# Design review: a minibinder for a DUF1659 protein

Target, a DUF1659 domain-containing protein from Bacilli (possibly a single domain of it): MAESKILDSNIRLVYEAGTDQEGNMIVKRKTYNNIHTDATADDLYSAAQALASLCSLPLFTIERNDRTEIIE

Starting binder, 78 residues: QKHLTIFEILKEQKKVLKKLIKETSSPKVKKKLKKLLKAYDRKIIILAKVFKPPSDVFKVDEEEYREQFKEKIRRALQ

Structure prediction before any mutation:
Amino acid sequence: MAESKILDSNIRLVYEAGTDQEGNMIVKRKTYNNIHTDATADDLYSAAQALASLCSLPLFTIERNDRTEIIE
Amino acid sequence: QKHLTIFEILKEQKKVLKKLIKETSSPKVKKKLKKLLKAYDRKIIILAKVFKPPSDVFKVDEEEYREQFKEKIRRALQ
């Protein structure tokens, strides 16, 4: 029976960085590696707000990325 | 060129805040700086819950955080 295992995780903050000439939103992304793989969404949200407070751009969205391994 | 974690950056900025608090004679500015220092303490606690202890050096752009930090100080000094 196969299982998935999270090997590592990061949090990515997506900031609004203006608009282009066609009115499309320009984004700036910042990725912070080395988060606990079992971190909860609540903890990640609080962490993202703390990190965003150190940046002048408005925070647009928060992403969690997981790298997984498929094992027996 | 500097390879610092976000925690190292926050700790260095706290050192600057502590120095400014000692050097500032204005009670209004001192109060603003102490409030900012407490916010940094809270940020460190929140981030420590999510980030693993570093086993390897990872890098952030210290200059980007330095400019926002200078602006926070400038507002406190007004």

The site combined a helical face of the target, including D43, A47, A50, L51, S53 and L54, with a strand carrying K28, K30 and Y32 and a loop at N34 to H36. The binder laid its second helix against the helical face and the following loop alongside the target's loop, with its first and third helices converging on target L54.

Every structure and binding effect here was computed, not measured. Each candidate made two replacements in the working design, the best one up to that point, and was compared with it.

## The second helix and the following loop

The first candidate made L47->K and F51->V. Binder L47 had rested on target A47, A50 and L51, and binder F51 on target Y32, I35 and L51. The pair was a large predicted loss for binding. No reliable bound arrangement emerged, so new contacts could not be read. Putting a charge against a nonpolar patch while shrinking a nearby hydrophobic side chain probably removed much of the driving force for association.

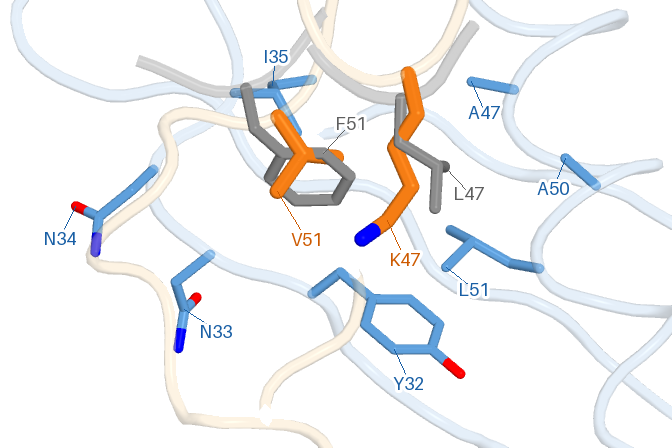
Binder L47->K and F51->V near target Y32, I35, A47, A50 and L51, with old side chains gray, new ones orange and target residues blue. In every panel, a dashed line is a polar contact in that particular model; the description keeps to bonds found in a majority of the models.

Next came I6->V and F51->Y. In the first helix, binder I6 had touched target L51 and L54, the former shared with the binder's F51. The modelled interface was plausibly far less stable. Valine only grazed the two leucines, and tyrosine gave up the phenylalanine's packing, leaving a backbone hydrogen bond to target H36. Binder V50 lost target I35, and binder K49 its salt bridge to target D43. The added hydroxyl may have fitted poorly, though the shorter valine could also have contributed.

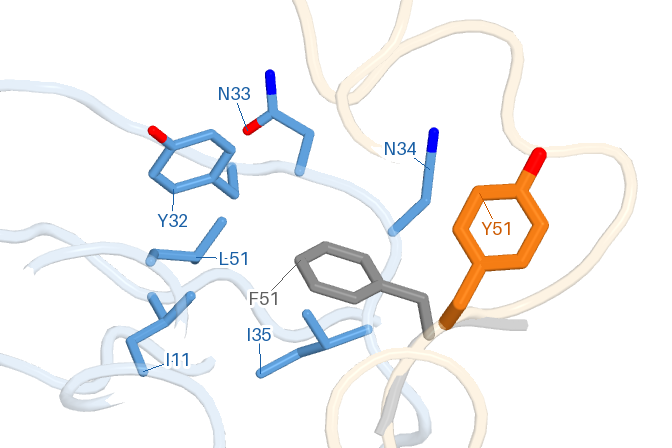
Binder F51->Y beside target Y32, I35 and L51.

F51->M was then paired with E64->R, exchanging the ring that lay on target Y32, I35 and L51 and a glutamate salt-bridged to target K28 and K30. With these swapped in, the design ended up a weaker predicted binder. Methionine made only the backbone bond to target H36, binder V50 again left target I35, and arginine merely brushed target C55. Lost packing and lost charge pairing were both plausible causes.

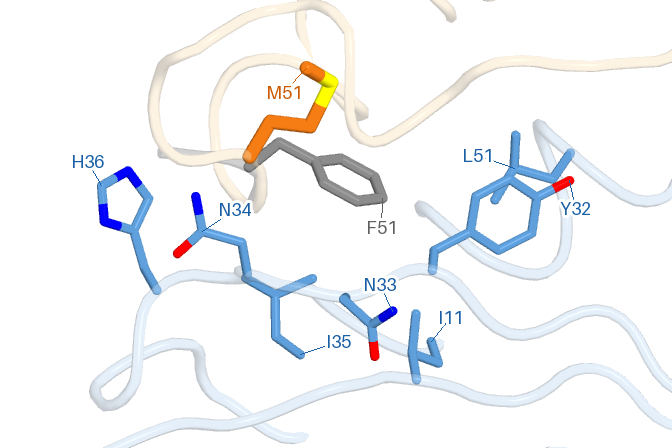
Binder F51->M among target Y32, I35, H36 and L51.

Another candidate combined F51->V with K52->L. Next to the phenylalanine, binder K52 had lain along target N34, I35 and H36, hydrogen-bonding to N34 through its backbone. In the model, the pair seemed unfavorable to binding. Leucine kept the packing and the backbone-to-backbone bond, though another bond to N34 went. Valine showed the same pattern as methionine had, suggesting that the missing ring mattered more than the missing lysine.

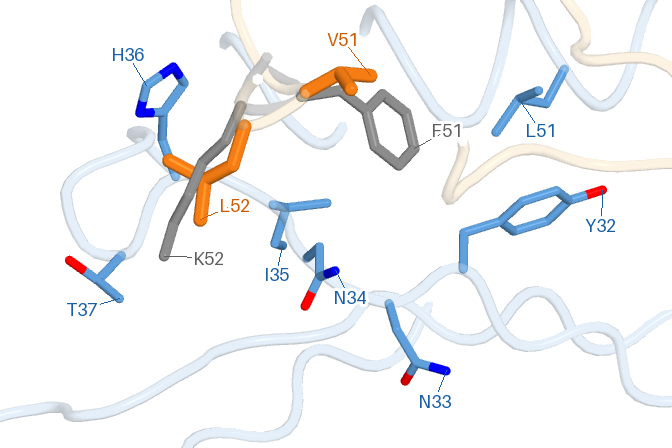
Binder F51->V and K52->L along target Y32, N34, I35 and H36.

L47->M and K52->T altered the binder's contacts with target A47, A50 and L51 and with the target's N34 to H36 loop. Once they were made, the binder was expected to grip more loosely than the working design. Methionine lost target A47. Threonine still hydrogen-bonded to target N34 but packed only against H36. Binder F51 reached target I11, while the salt bridge to target D43 disappeared. Both new side chains apparently covered less of the surface.

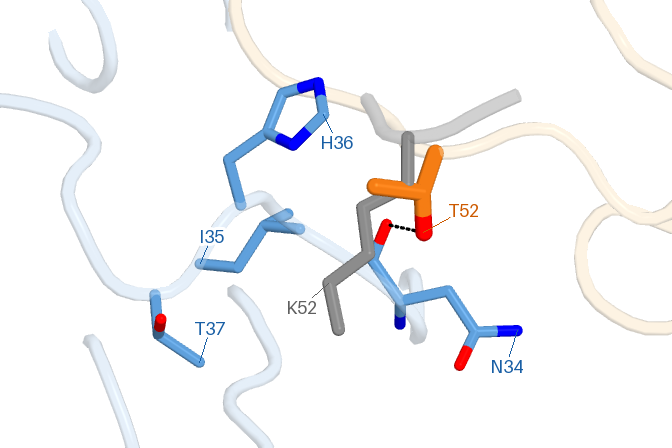
Binder K52->T beside target N34, I35 and H36.

## Along the helical face and the target's loop

K49->H and Q68->N came next. Binder K49 had formed the salt bridge with target D43, and binder Q68 had spread over target L54, C55 and S56. The predicted effect on binding was positive, and this candidate became the working design. Histidine hydrogen-bonded to D43 and lay against it, while asparagine touched only L54. Binder Y40 gained contact with target L54, and binder V50 lost target L44. The shorter asparagine may have let the helices settle around L54, but neither replacement was tested alone.

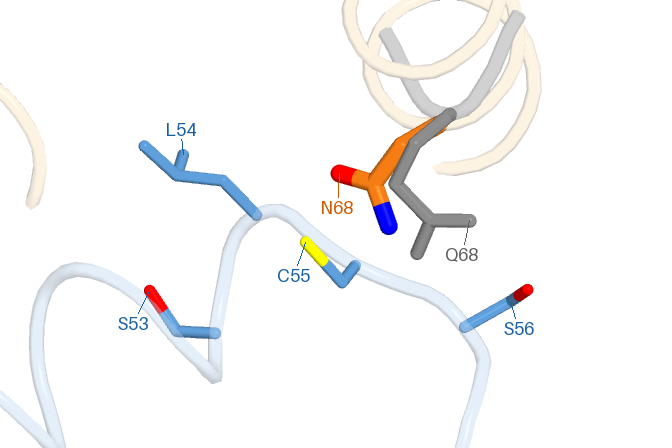
Binder Q68->N beside target S53, L54, C55 and S56.

L47->Y and H49->L replaced the leucine on target A47, A50 and L51 and the new hydrogen-bond partner of target D43. This was a large predicted loss for binding, and the binder could not be placed with confidence. Tyrosine was probably too bulky for the leucine's space, and leucine offered the aspartate no polar partner.

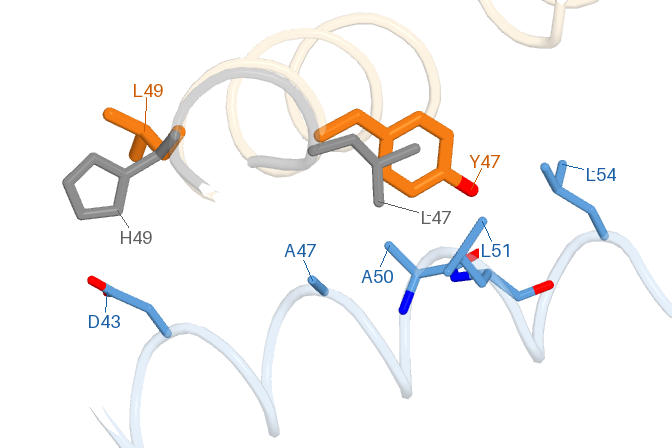
Binder L47->Y and H49->L facing target D43, A47, A50, L51 and L54.

The following candidate made K52->N and F58->Y. The lysine had run along target N34 to H36, and binder F58 had leaned on target Y32. The modelled interface was plausibly as stable as before, and the working design was retained. Asparagine kept the backbone pairing with target N34 and added hydrogen bonds along that loop, but packed only against H36. Tyrosine just skimmed target N33. New polar contacts may have offset the lost packing.

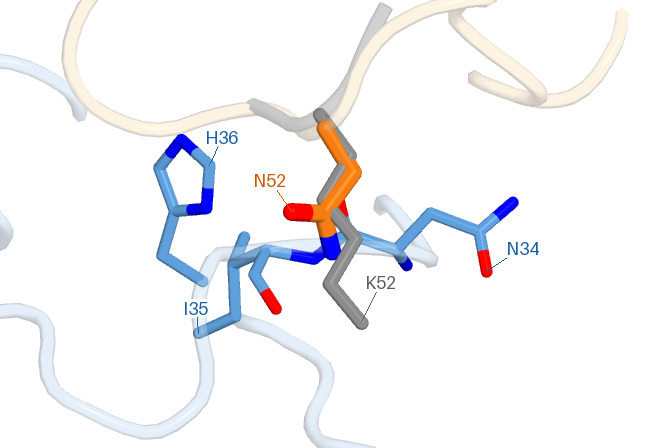
Binder K52->N alongside target N34, I35 and H36.

P53->K and S55->Q changed binder loop residues that had done little directly: the proline had no persistent target contact, and the serine grazed target N34. Swapping them in gave a stronger predicted binder, and both were carried forward. Lysine only brushed target N34, glutamine found no lasting partner, and binder F51 lost a contact with target N33. The contacts did not explain the gain, though removing proline may have freed the loop's backbone.

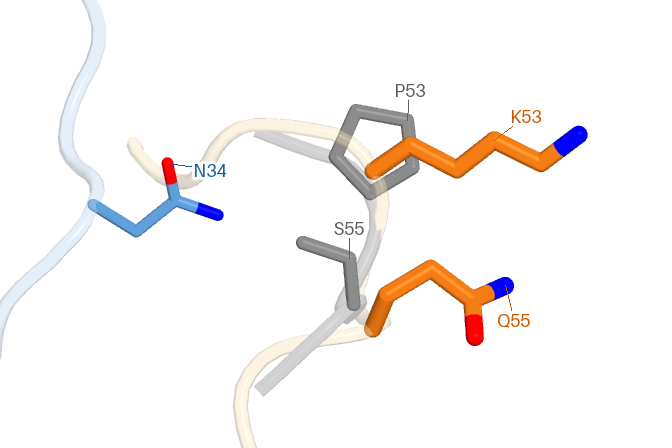
Binder P53->K and S55->Q near target N34.

K53->R and K72->R followed. Binder K53 had lightly touched target N34, and binder K72 had hydrogen-bonded to the backbone of target S53. Placed in the working design, the pair seemed unfavorable to predicted binding. Binder R53 made no lasting contact, and R72 grazed the serine without bonding to it. Binder F51 regained target N33, but binder Y40 left target L54. Side-chain geometry apparently mattered here even with charge conserved.

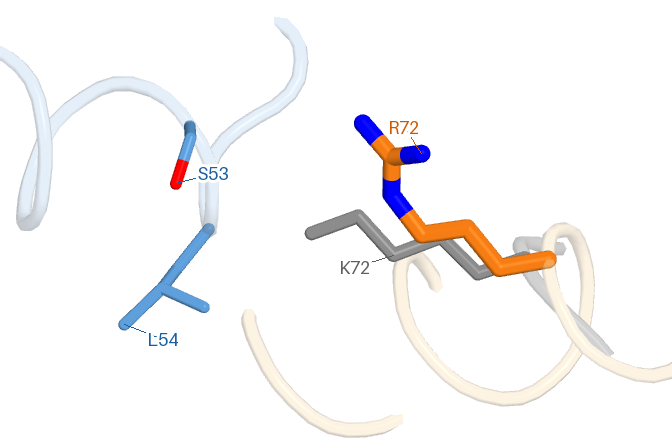
Binder K72->R near target S53 and L54.

## The hydrophobic center and the strand's lysines

L47->I was tried with E64->R. The leucine had covered target A47, A50 and L51, while the glutamate had paired with target K30 and touched C55. Once both were made, the binder was expected to hold the target less tightly. Isoleucine lost target A47, as methionine had. Arginine reached target C55 and L57 and made a backbone bond with S56, but brought positive charge close to target K28. Hydrogen bonds appeared elsewhere, while binder I6, H49 and V50 each lost an interaction. Charge repulsion and a poorer fit for isoleucine may have outweighed the additions.

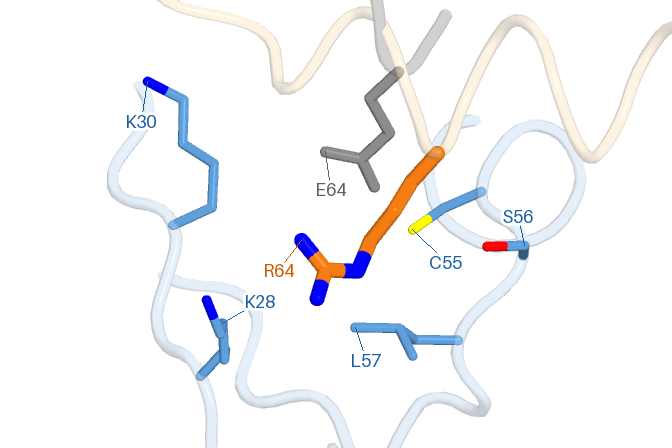
Binder E64->R among target K28, K30, C55, S56 and L57.

I6->L and F51->H exchanged the binder residues resting on target L54 and on target Y32, I35 and L51, respectively. The computed effect on binding was negative. Leucine made only glancing contacts. Histidine hydrogen-bonded to the backbone of target N33 but lost the packing, and binder V50 again left target I35. A smaller, polar ring seemed a poor substitute on this nonpolar surface.

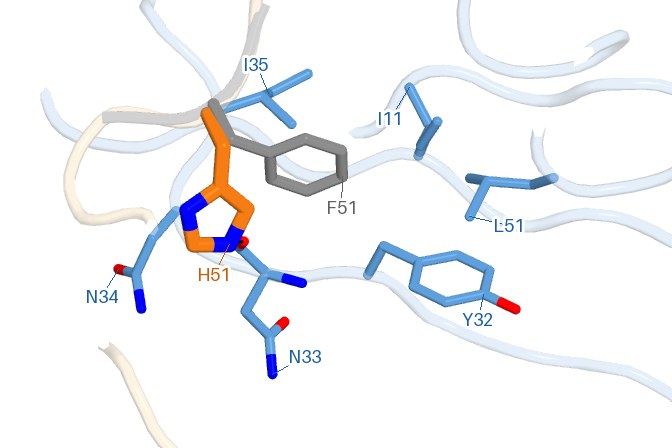
Binder F51->H beside target Y32, N33, I35 and L51.

## Around target L54 and Y32

Y40->F and N68->W replaced two binder residues that had both touched target L54. Together they were a large predicted loss for binding. Tryptophan lay against target S53 and L54, but phenylalanine had no lasting contact. Binder K43 lost target L54, binder E64 its salt bridge to target K30, and binder Y65 its hydrogen bond to target Y32. The bulky indole may have pushed its neighbors away, although the missing hydroxyl could have shared the cost.

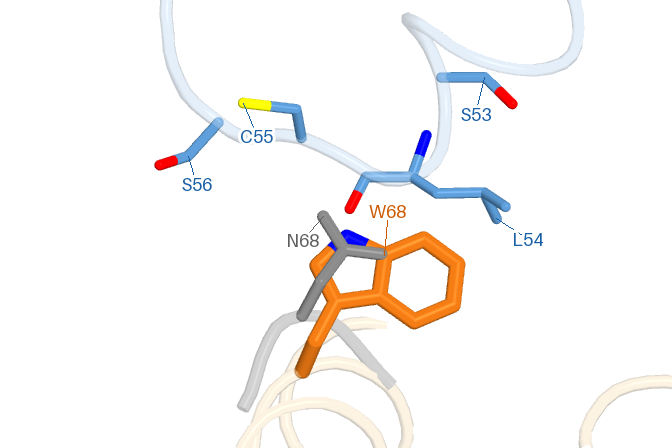
Binder N68->W beside target S53, L54, C55 and S56.

L47->D and N68->L changed the leucine over target A47, A50 and L51 and the asparagine against target L54. The modelled interface was plausibly much less stable, and no dependable binding position was found. Burying a carboxylate on the nonpolar patch was the likelier cause, so little could be learned about leucine at binder position 68.

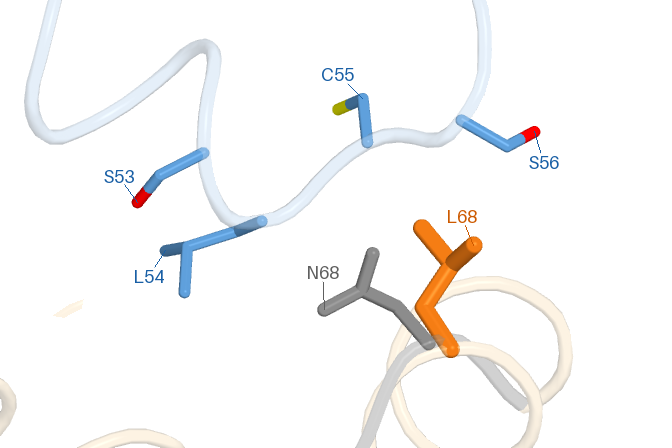
Binder N68->L, superimposed on the working design's pose, near target S53, L54, C55 and S56.

Next were D61->E and Y65->M. Binder D61 had made no persistent target contact, while binder Y65 had hydrogen-bonded to target Y32 and touched L54 and C55. Swapping these in produced a stronger predicted binder, which became the working design. Glutamate took over the bond to Y32, and methionine stayed against L54. Binder K53 settled onto target N34 and binder Q55 bonded to the backbone of target N33, although binder F51 lost target L51. The longer acid and the flexible methionine seemed to divide the tyrosine's polar and nonpolar jobs between them.

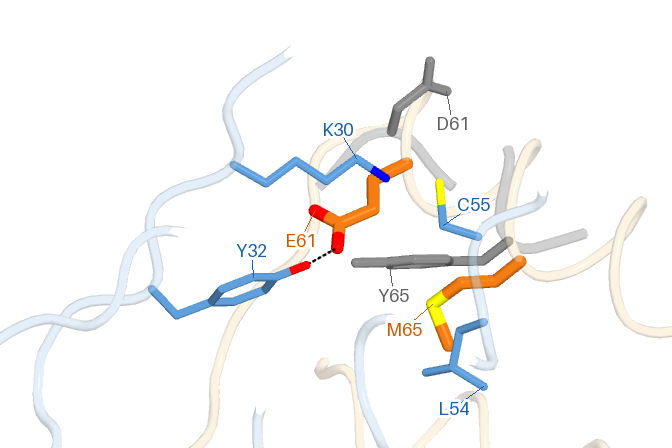
Binder D61->E and Y65->M near target K30, Y32, L54 and C55.

Y40->F was then combined with Q55->L. The tyrosine had touched target L54, and the glutamine had bonded to the backbone of target N33. The pair seemed unfavorable to binding in the model. Phenylalanine again lost L54, and leucine traded the hydrogen bond for packing against target Y32. Binder F51 gained target I11 and L51, but the extra nonpolar contact apparently did not repay what went with the two polar groups.

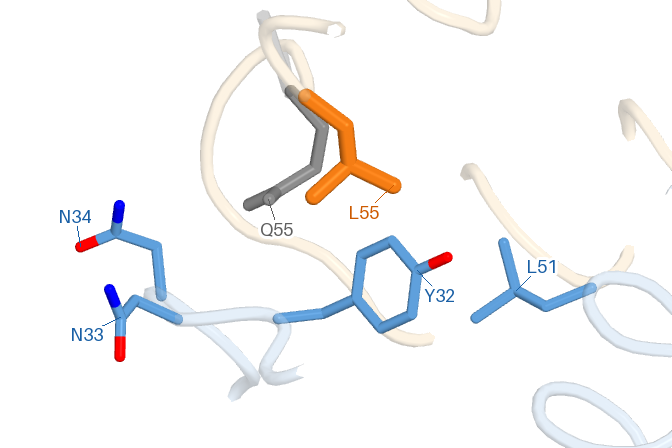
Binder Q55->L beside target Y32, N33 and N34.

I6->M and L10->F replaced two first-helix residues that had rested on target L54. Once they were made, the binder was expected to grip far more loosely. Both still touched L54, and binder M6 and F51 reached target L51. However, binder Y40 and K43 lost L54, and binder K53 left target N34. The new side chains probably crowded out the second helix.

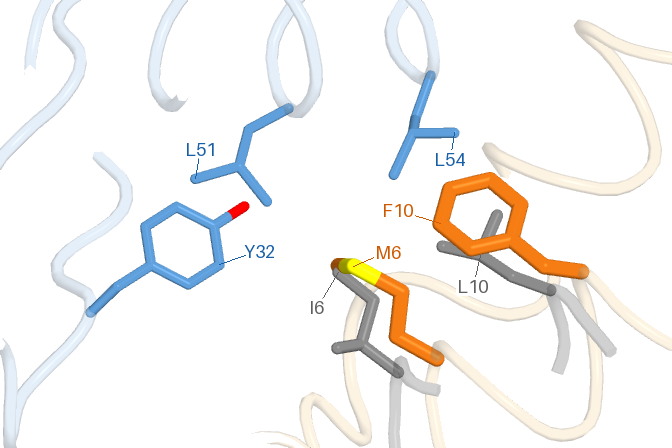
Binder I6->M and L10->F facing target Y32, L51 and L54.

## The design as a whole

The best design carried K49->H, P53->K, S55->Q, D61->E, Y65->M and Q68->N. It was predicted to bind far better than the starting binder, with a confidently modelled interface.

Final sequence: QKHLTIFEILKEQKKVLKKLIKETSSPKVKKKLKKLLKAYDRKIIILAHVFKKPQDVFKVEEEEMRENFKEKIRRALQ

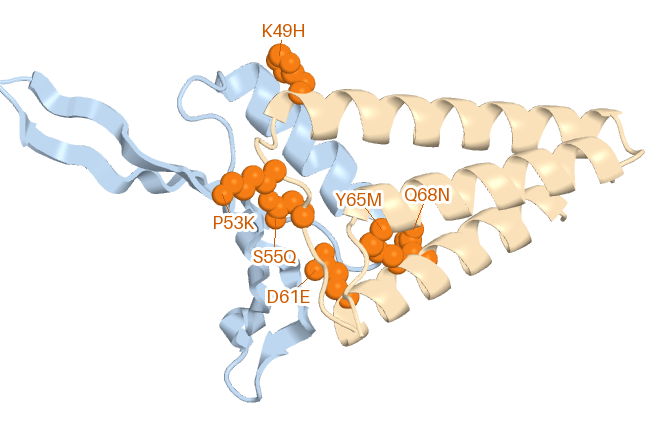
The final complex, with the target pale blue, the binder pale orange and side chains that differ from the start shown as orange spheres.

Because replacements always came in pairs, preferences at single positions remained inferences. At the center, the predictions favored binder L47 over target A47, A50 and L51, and binder F51 against target Y32 and I35. Every candidate that changed either fared worse, and those with a charge or tyrosine at binder position 47 had no reliable pose. Binder I46 and V50 flanked this center but were never varied.

Target L54 was best served by a close-fitting ring of binder I6, L10, Y40, K43, M65 and N68. The predictions argued against adding bulk there or removing the Y40 hydroxyl.

At the rim, they favored matched polar partners: binder H49 for target D43, E61 for target Y32, an acidic E64 for target K28 and K30, Q55 for the backbone of target N33, and K72 for that of target S53. Binder position 52 needed to keep its backbone pairing with target N34, with lysine or asparagine both acceptable, and lysine was favored at binder position 53. The main things to avoid were charge on the nonpolar center, positive charge beside the target's lysines, and crowding around target L54.